Target, survivin: MTDKNIFEMSAYEKRLKSFKKWPFSSDTGMSKEKMAAAGFYFTGSKKEPDLAKCFVCLKELDGWEEDDDPWDEHKKHAPYCQFIQLNKSEDTMTFQDMYDLEMHRQCNMITKILKKKLEEFKKQAEATREVLQSLV
Starting binder, an antibody Fv with heavy-chain and light-chain variable domains: VH: EVKLVESGGGLVKPGGSLKLSCAASGFDFILYKMSWVRQSPEKRLEWVAEVYPVLGITYYPDTVTGRFTISRDNAKNILYLEMSSLRSEDTAMYYCTRPGDGEEPDDALDYWGQGTLVTVSA VL: DILLTQSPASLSASVGETVTITCRASENINIYLAWYQQKQGKSPQLLVYNANKLAEGVPSRFSGSGSDTQFSLKINTLQPEDFGTYYCQHYTLNPWTFGGGTKLEIK

Co-folded model of the target and the binder:
């Protein structure tokens, strides 16, 4: 899933539609409806068939069991998530709540991208330093 | 390595204002959530403000909401706490804090400054 | 707000003894609890995070345990430098709160 698609994942219906090949049936606690309601969208593949990601905190979780509860697992593994801390169903959210979640989503995404770019820059700088040292 | 140095504390009358600063060095400041924690004369610890990385989203407990403003200058690596409408119960040592370098975001506070004393008395 | 209740409020012990300090949470906080040590006139220092993981540089005589609502800090074979005040803190839902502290004094 690209960064463009994560902007669409702020909508429950878009998250729900992402679960194309979800391995759990609708009659389990791990239905795609409950996953989407807990803030997850599907990012899985053949290699990782149950991988899901939160649209706000960007936490990726896999290894789900049929008797898990998506909300409880989200809270257990990422209590810091702003979607979890808001603790409201999406149909009761105010405009201010939605705006605040979007700000956090953008902050989390930008922080992750910036951290990755700084690590890449530091690696290139170290490689350049080593080459310059070898010419002495 | 990681260094946090607070300044700006002092004696203030009730209703007054004060601005604290925290100079940060030894880490990529813009990438870290930063917080202020205070310790009362009774030695009680209280979180009083946090500011998120990059975009600077802020949170406060009810005890200081509307009176305190946390902010950050990512170019200068300085964290601020502006305090207004100060009350005697705001008397405390104010610490600048940063979380650790763990794989997941958490708020266990690995780094604390030395603190700066704020005294509010008539 | 999540209330953290520390026990005991104060404790006297001799060098070489083993002590245990407890922290009880009013709600389930999973493993998201830290322990801090504060010596007289100094800033708090992190000892344990995520209930049972030692911060860098902390001696192995310290150990944390517990989950959900019941947590403990154990100090084996007390040393003179271990006397001071100990705080627990949760970092789950805002506001993050601290326990009231446990003062550990030399007997």
């Amino acid at each position: 899933m690209t960064d463009k698609n994560i902007f669409e994942m702020s909508a429950y219906e878009k998250r729900l539609k992402s679960f194309k090949k979800w391995p759990f049936s609708s009659d389990t606690g791990m239905s795609k409806e409950k996953m989407a309601a807990a803030g997850f969208y599907f990012t899985g593949s053949k290699k990782e068939p149950d991988l899901a990601k939160c649209f706000v905190c960007l936490k990726e979780l896999d290894g789900w069991e049929e008797d898990d509860d998506p909300w409880d697992e989200h809270k257990k593994h990422a209590p810091y998530c702003q979607f979890i801390q808001l603790n409201k169903s999406e149909d009761t959210m105010t405009f201010q709540d939605m705006y605040d979640l979007e700000m956090h989503r953008q902050c989390n995404m930008i922080t992750k991208i910036l951290k990755k770019k700084l690590e890449e820059f530091k690696k290139q700088a170290e490689a350049t330093r080593e080459v310059l040292q070898s010419l002495v | 390595e990681v260094k946090l140095v607070e300044s700006g504390g002092g004696l203030v009358k009730p209703g007054g204002s004060l601005k604290l600063s925290c100079a940060a060095s030894g880490f990529d400041f813009i990438l870290y959530k930063m917080s202020w924690v205070r310790q009362s004369p009774e030695k009680r610890l209280e979180w009083v403000a946090e500011v998120y990385p990059v975009l600077g989203i802020t949170y406060y407990p009810d005890t200081v909401t509307g009176r305190f403003t946390i902010s950050r200058d990512n170019a200068k690596n300085i964290l601020y706490l502006e305090m207004s409408s100060l009350r005697s119960e705001d008397t405390a040592m104010y610490y600048c804090t940063r979380p650790g370098d763990g794989e997941e975001p958490d708020d266990a506070l690995d780094y604390w400054g030395q603190g700066t004393l704020v005294t509010v008395s008539a | 707000d999540i209330l953290l209740t520390q026990s005991p409020a104060s404790l006297s012990a001799s060098v070489g003894e083993t002590v245990t300090i407890t922290c009880r949470a009013s709600e389930n906080i999973n493993i998201y609890l830290a322990w801090y040590q504060q010596k007289q006139g100094k800033s708090p220092q992190l000892l344990v995070y995520n209930a049972n993981k030692l911060a860098e540089g902390v001696p192995s005589r310290f150990s944390g345990s517990g989950s959900d609502t019941q947590f403990s800090l154990k100090i084996n074979t007390l040393q003179p430098e271990d006397f001071g005040t100990y705080y627990c803190q949760h970092y789950t839902l805002n506001p993050w709160t601290f326990g009231g502290g446990t003062k550990l004094e030399i007997k």

Survivin is a small protein of the inhibitor-of-apoptosis family. Residues are numbered sequentially along each chain as shown, not by an antibody scheme. Everything below is computed, not measured: a model predicts each complex, and its confidence in the interface stands in for binding.

The modelled site has two neighboring parts. One is a long helical stretch of the target, from Asp100 to Lys122, where greasy residues such as Ile110, Leu114 and Leu118 alternate with polar and positively charged ones. The other is the segment from Lys75 to Asn87, which includes Pro79, Tyr80, Ile84 and Gln85. In the starting design, heavy-chain CDR-H1 and CDR-H2 cover the long helix, while light-chain CDR-L1 and CDR-L3 sit over the second part. CDR-H3 reaches target Lys59 and Tyr80. Each mutant below is compared with the template, the best design so far.

Mutant 1: heavy-chain L31F and V54A

This mutant combines L31F in CDR-H1 with V54A in CDR-H2, both on the heavy chain. Predicted binding is sharply reduced, and the template stays as it is. In the template, Leu31 packs against target Leu114, Lys115 and Leu118, and Val54 against Ile110 and Thr111. With both replaced, the model finds no placement it trusts, so the new contacts cannot be read. One residue grows and the other shrinks, which probably upsets a close greasy fit, but the pair does not show which matters more.

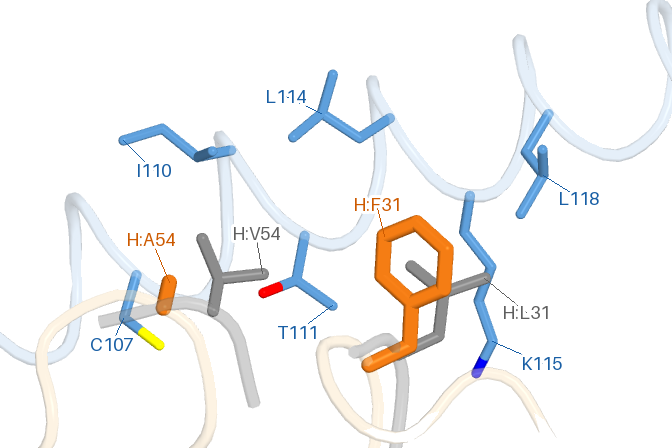
Heavy-chain L31F and V54A, with the old side chains in gray, the new ones in orange and target residues, including Ile110, Leu114 and Leu118, in blue. Only one of the repeated predictions is pictured each time, with dashes for its possible hydrogen bonds; the text goes by what most predictions agree on, which may be fewer bonds.

Mutant 2: heavy-chain L109K

The replacement is L109K, in heavy-chain CDR-H3. Computed binding goes up, and Lys109 joins the template. Neither the old leucine nor the new lysine holds a steady contact with the target. Elsewhere, heavy-chain Ile30 loses its packing on target Leu114, Glu104 its salt bridge with Lys59, and Pro105 its contact with Tyr80. The contacts therefore do not explain the gain.

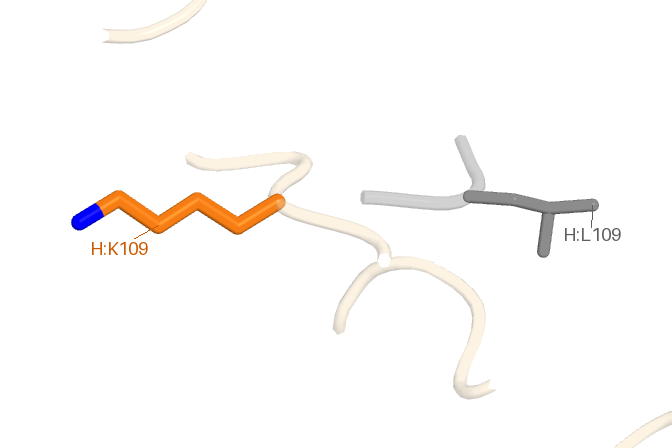
Heavy-chain L109K, with the old binder laid onto the new pose and no target residue close enough to be drawn.

Mutant 3: heavy-chain D28T

Here D28T changes heavy-chain CDR-H1. Predicted binding is unchanged, and the template keeps Asp28. That aspartate packs on target Leu118 and forms a salt bridge with Lys122. Threonine has no charge, so the salt bridge goes, and only a marginal contact with Leu118 remains. Heavy-chain Tyr32 now packs on target Lys115, which may offset part of the loss.

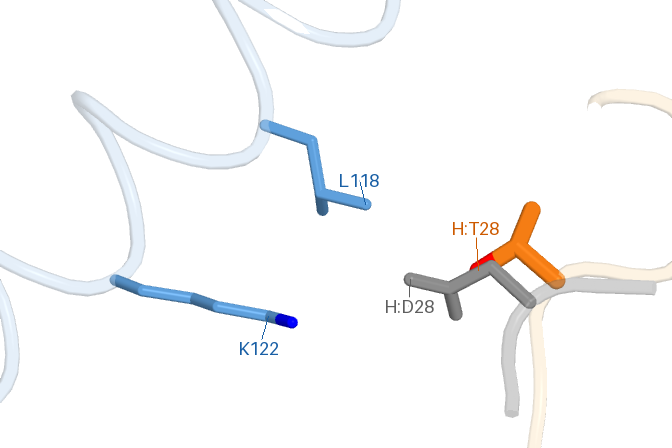
Heavy-chain D28T beside target Leu118 and Lys122.

Mutant 4: light-chain N94D

The replacement N94D falls in light-chain CDR-L3. It leaves predicted binding reduced, so Asn94 stays in the template. In the template, the backbone of Asn94 hydrogen-bonds to target Gln85; Asp94 has no steady contact. Light-chain Tyr32 also loses its packing on target Lys76. Since the lost hydrogen bond came from the backbone, the new negative charge probably acts indirectly, by disturbing the loop.

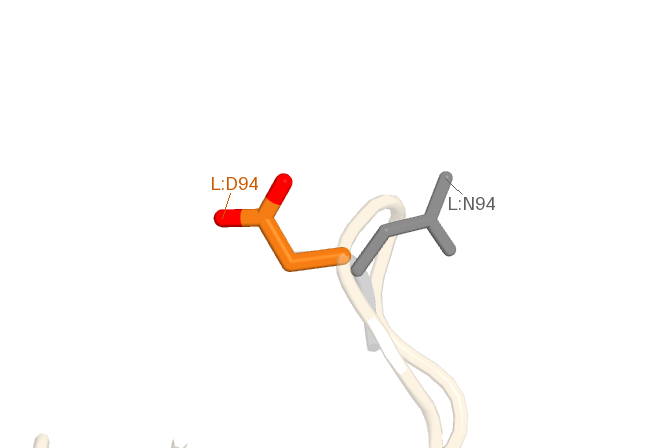
Light-chain N94D, with the old binder laid onto the new pose and no target residue close enough to be drawn.

Mutant 5: light-chain Y32D and N94T

Two light-chain replacements come together: Y32D in CDR-L1 and N94T in CDR-L3. Computed binding goes down by a large margin, and neither is kept. Template Tyr32 packs on target Lys76 and Pro79, and its side chain hydrogen-bonds to the backbone of Lys76. Asn94 supplies the backbone hydrogen bond to Gln85. The model gives the mutant no reliable pose. Aspartate has no ring to lay against Pro79, a plausible part of the problem, though the two effects cannot be separated.

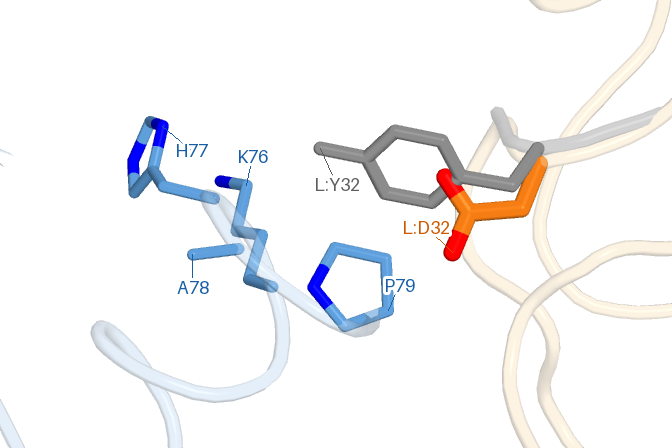
Light-chain Y32D, laid onto the earlier design's pose, near target Lys76, His77, Ala78 and Pro79.

Mutant 6: heavy-chain D28T and light-chain Y32T

D28T returns in heavy-chain CDR-H1, now joined by Y32T in light-chain CDR-L1. Predicted binding is reduced; the template does not change. Thr28 again gives up the salt bridge with target Lys122 and keeps only a slight touch on Leu118. Thr32 still packs on Pro79 but loses both its packing on Lys76 and its hydrogen bond to that residue's backbone. Because D28T alone is neutral, the loss of the aromatic ring at light-chain position 32 is the likelier cost.

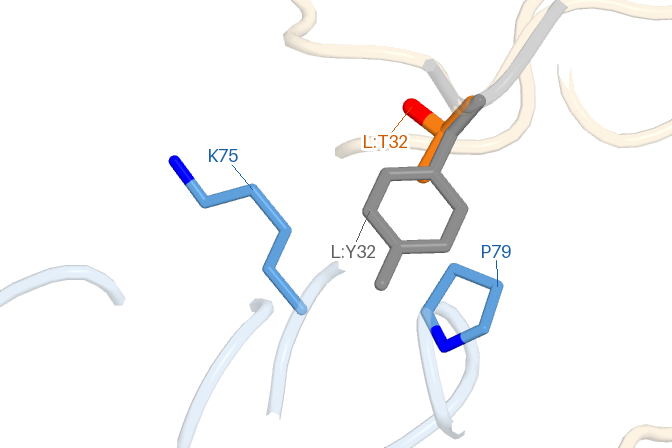
Light-chain Y32T, with the old binder laid onto the new pose, near target Lys75 and Pro79.

Mutant 7: light-chain L93N

A single replacement, L93N, alters light-chain CDR-L3. Computed binding goes down, and Leu93 remains in the template. The leucine packs on target Gln85, whereas the asparagine makes no steady contact. Its neighbors Thr92 and Asn94 also lose their backbone hydrogen bonds to Gln85, and heavy-chain Pro53 leaves target Thr111. Heavy-chain Ile30 regains Leu114, evidently not enough to compensate. A polar side chain seems a poor substitute for a greasy one here.

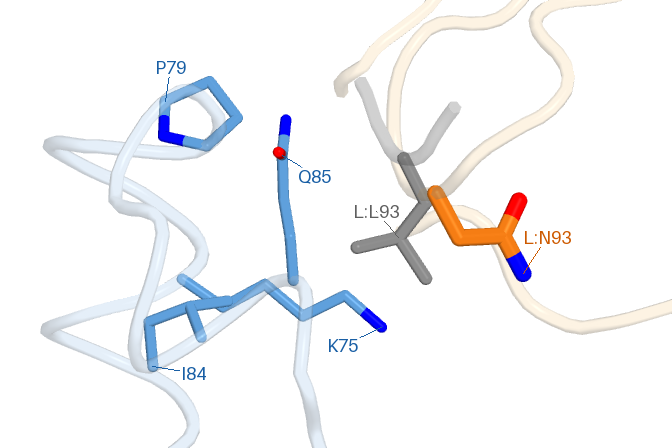
Light-chain L93N near target Lys75, Pro79, Ile84 and Gln85.

Mutant 8: light-chain Y32F

With Y32F, light-chain CDR-L1 loses one hydroxyl group. Predicted binding is improved, and Phe32 enters the template. The tyrosine's hydrogen bond to the backbone of target Lys76 disappears, as does its packing there. The phenylalanine instead packs on Pro79, Ile84 and Gln85, and the whole pose shifts. Heavy-chain Ile30 gains Leu114, heavy-chain Asp107 gains a salt bridge with Lys115, and the backbone of light-chain Asn28 hydrogen-bonds to Asn87. Contacts by heavy-chain Pro53 and Ile57 and light-chain Thr92 are lost. A fully greasy ring probably suits Pro79 and Ile84 better.

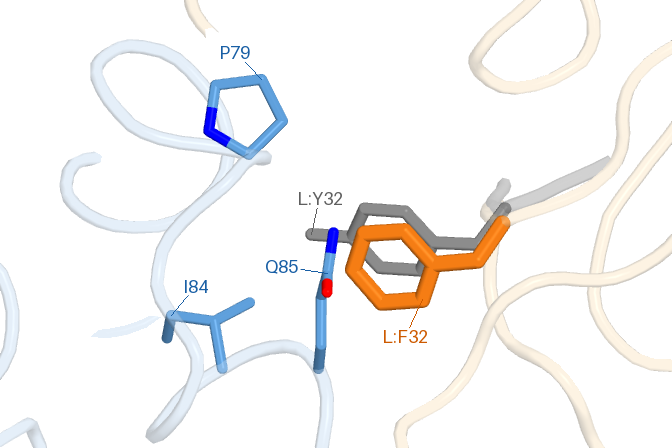
Light-chain Y32F, with the old binder laid onto the new pose, near target Pro79, Ile84 and Gln85.

Mutant 9: light-chain T92V

T92V is a replacement in light-chain CDR-L3. Predicted binding is unchanged, so the template retains Thr92. The threonine has only a marginal contact with target Gln85, while the valine packs on Asn87. Heavy-chain Tyr59 also gains a hydrogen bond to target Asp100. Threonine and valine are close in size, and little contact was at stake, which fits a neutral result.

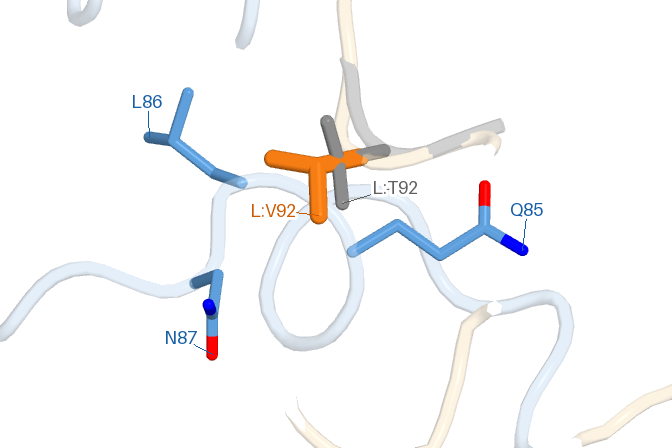
Light-chain T92V near target Gln85, Leu86 and Asn87.

Mutant 10: heavy-chain D28E and light-chain F32N

This mutant pairs D28E in heavy-chain CDR-H1 with F32N in light-chain CDR-L1. Computed binding goes down, and both replacements are dropped. Glu28 keeps its packing on target Leu118 but not the salt bridge with Lys122, despite carrying the same charge. Asn32 hydrogen-bonds to the backbone of Lys75 and still packs on Pro79, yet loses Ile84 and Gln85. The pose shifts, and heavy-chain Ile30, Leu31 and Leu55 each give up a contact on the long helix, against a few gains elsewhere. Losing the greasy ring is a likely contributor, but D28E is not tested alone.

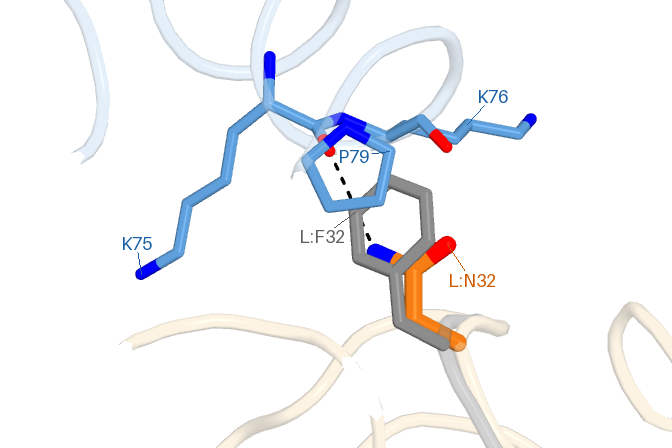
Light-chain F32N, with the old binder laid onto the new pose, near target Lys75, Lys76 and Pro79.

Mutant 11: light-chain L93V and P95S

Both replacements, L93V and P95S, lie in light-chain CDR-L3. Predicted binding is improved, and the template takes on Val93 and Ser95. Leu93 had packed on target Gln82, Gln85 and Leu86; Val93 packs on Gln82 and His104, and its backbone still hydrogen-bonds to Gln85. Position 95 has no steady contact before or after. On the heavy chain, Ile57 gains packing on His104 as Tyr59 loses it. Valine keeps the greasy character of position 93, but the gain cannot be assigned to either replacement.

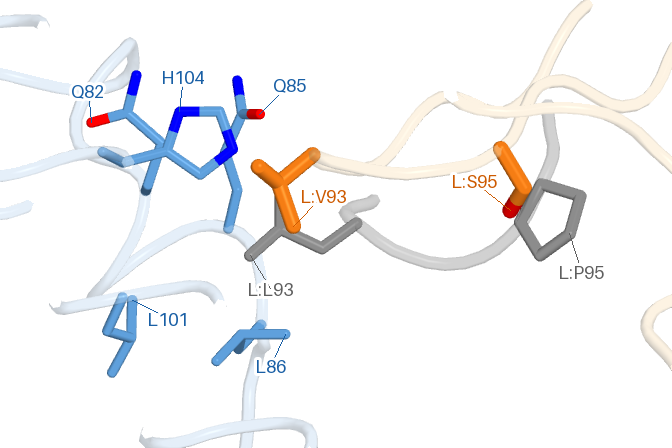
Light-chain L93V and P95S near target Gln82, Gln85, Leu86, Leu101 and His104.

Mutant 12: heavy-chain L31I and light-chain I29L

L31I in heavy-chain CDR-H1 is joined by I29L in light-chain CDR-L1. The pair leaves computed binding unchanged, and the template stands. Ile31 packs on target Leu114, Lys115 and Leu118, just as the leucine did. Leu29 adds only a slight touch on Asn87, and light-chain Val93 loses its backbone hydrogen bond to Gln85. Leucine and isoleucine are equally greasy and equal in size, which probably explains the tolerance.

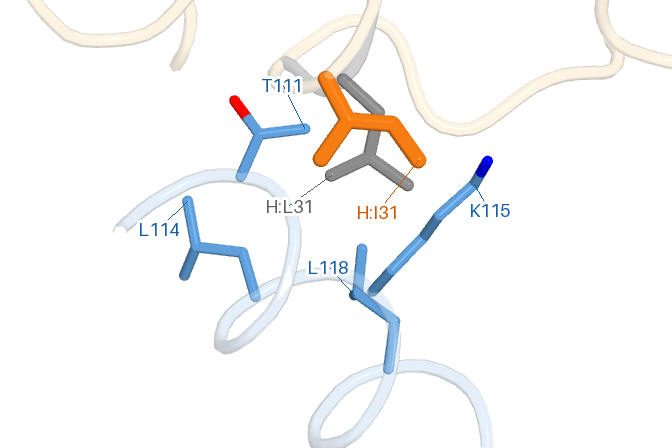
Heavy-chain L31I near target Thr111, Leu114, Lys115 and Leu118.

Mutant 13: light-chain N30S and W96V

The light chain receives N30S in CDR-L1 and W96V in CDR-L3. Computed binding goes up, and both replacements are carried forward. Ser30 keeps the hydrogen bond to target Lys75 that Asn30 made, while position 96 has no steady contact in either version. Heavy-chain Tyr59 now packs on Asp100, and light-chain Phe32 adds packing on Lys75. These gains may help, but the contacts do not show which replacement brings them.

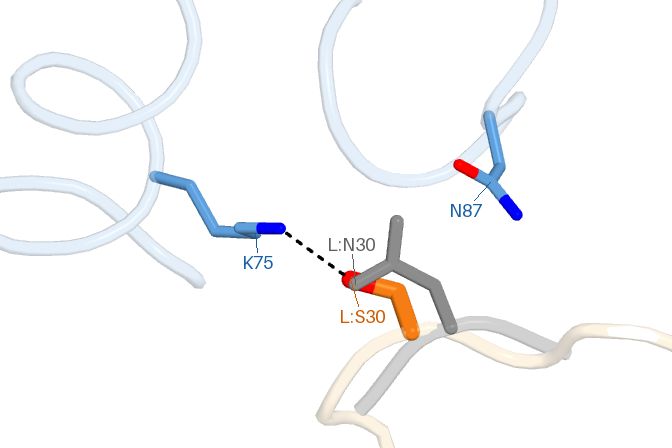
Light-chain N30S near target Lys75 and Asn87.

Mutant 14: heavy-chain D101S

D101S is a replacement in heavy-chain CDR-H3. Predicted binding is unchanged, and Asp101 stays in the template. The aspartate has only a marginal contact with target Tyr80, and the serine has none that is steady. With so little contact to lose, a neutral result is unsurprising.

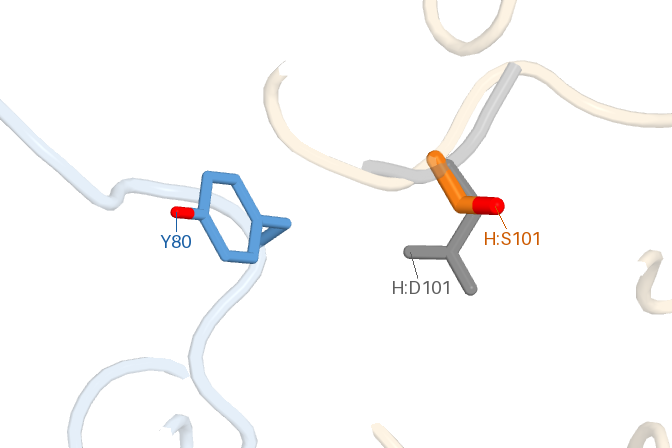
Heavy-chain D101S near target Tyr80.

Mutant 15: heavy-chain Y59F and light-chain I31Y

Y59F, in heavy-chain CDR-H2, is combined with I31Y in light-chain CDR-L1. Predicted binding is reduced, and the template keeps Tyr59 and Ile31. Tyr59 packs on target Asp100 and hydrogen-bonds to His104; Phe59, without the hydroxyl, only packs on His104. Tyr31 still packs on Lys75, as the isoleucine did. Light-chain Asn94 gains a hydrogen bond to Asp100, but Asn28 loses its bond to Asn87 and Phe32 its packing on Lys75. The missing hydroxyl is a reasonable suspect, not an isolated cause.

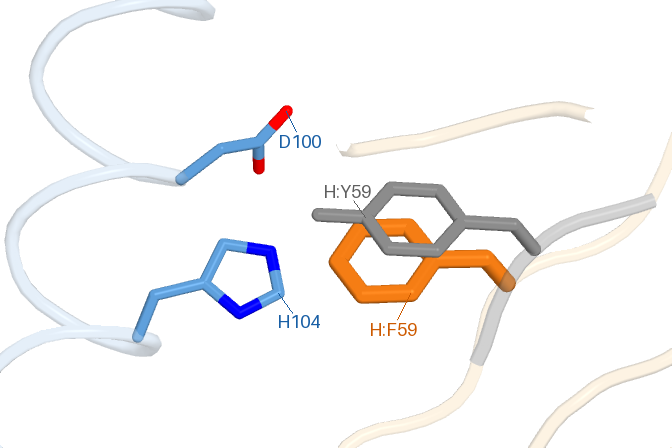
Heavy-chain Y59F near target Asp100 and His104.

Mutant 16: light-chain I29V

The replacement I29V trims a greasy side chain in light-chain CDR-L1. Computed binding is unchanged, and Ile29 stays. Both residues make the same slight touch on target Asn87, so the small loss of bulk appears to cost nothing.

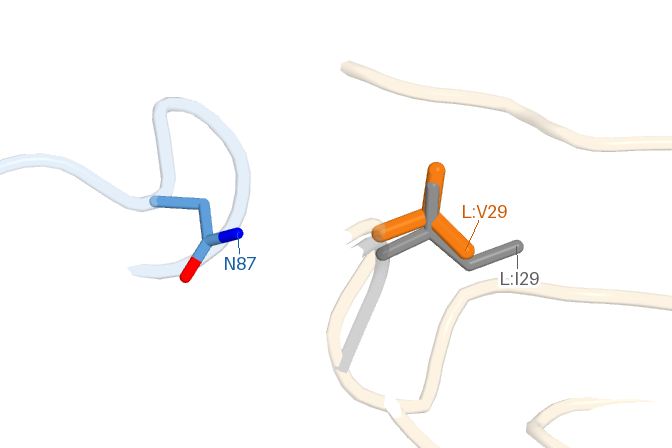
Light-chain I29V near target Asn87.

What this target wants

The best design overall is mutant 13, which carries heavy-chain L109K and light-chain N30S, Y32F, L93V, P95S and W96V. Its predicted binding is much improved over the start, and its modelled interface is confident.

Final design: VH: EVKLVESGGGLVKPGGSLKLSCAASGFDFILYKMSWVRQSPEKRLEWVAEVYPVLGITYYPDTVTGRFTISRDNAKNILYLEMSSLRSEDTAMYYCTRPGDGEEPDDAKDYWGQGTLVTVSA VL: DILLTQSPASLSASVGETVTITCRASENISIFLAWYQQKQGKSPQLLVYNANKLAEGVPSRFSGSGSDTQFSLKINTLQPEDFGTYYCQHYTVNSVTFGGGTKLEIK

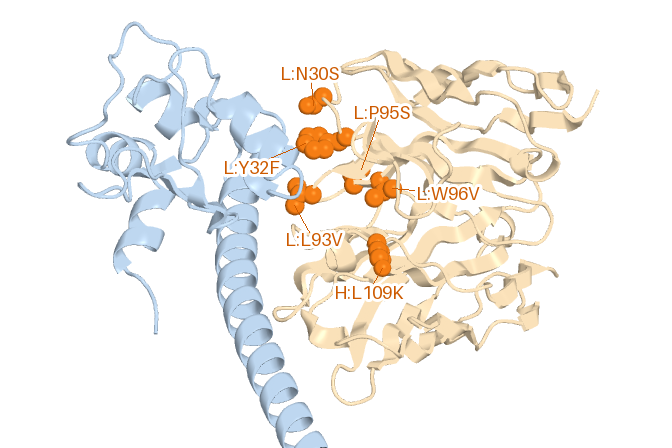
The whole final complex, with the target in pale blue, the binder in pale orange and the side chains that differ from the start as orange spheres.

On the long helix, the predictions favor greasy heavy-chain side chains that fit closely. Leucine or isoleucine works at position 31, packing on target Leu114, Lys115 and Leu118. Val54, on Ile110 and Thr111, is best left alone, since L31F with V54A loses the pose. Tyr59 is worth keeping for its contacts with Asp100 and His104, though Y59F was tried only alongside another replacement. The salt bridge from Asp28 to Lys122 looks dispensable, because D28T alone changes nothing.

Over the second part of the site, light-chain position 32 matters most clearly. Phenylalanine is favored over tyrosine, and aspartate, threonine and asparagine all appear in mutants with reduced predicted binding, though never alone. Position 93 wants a greasy residue: asparagine alone is worse, and valine appears in an improved pair. Asn94 should not become aspartate, while light-chain positions 29 and 92 tolerate modest greasy changes. The benefit of heavy-chain Lys109 is clear in the predictions but unexplained by contacts, a reminder that a residue can matter without touching the target.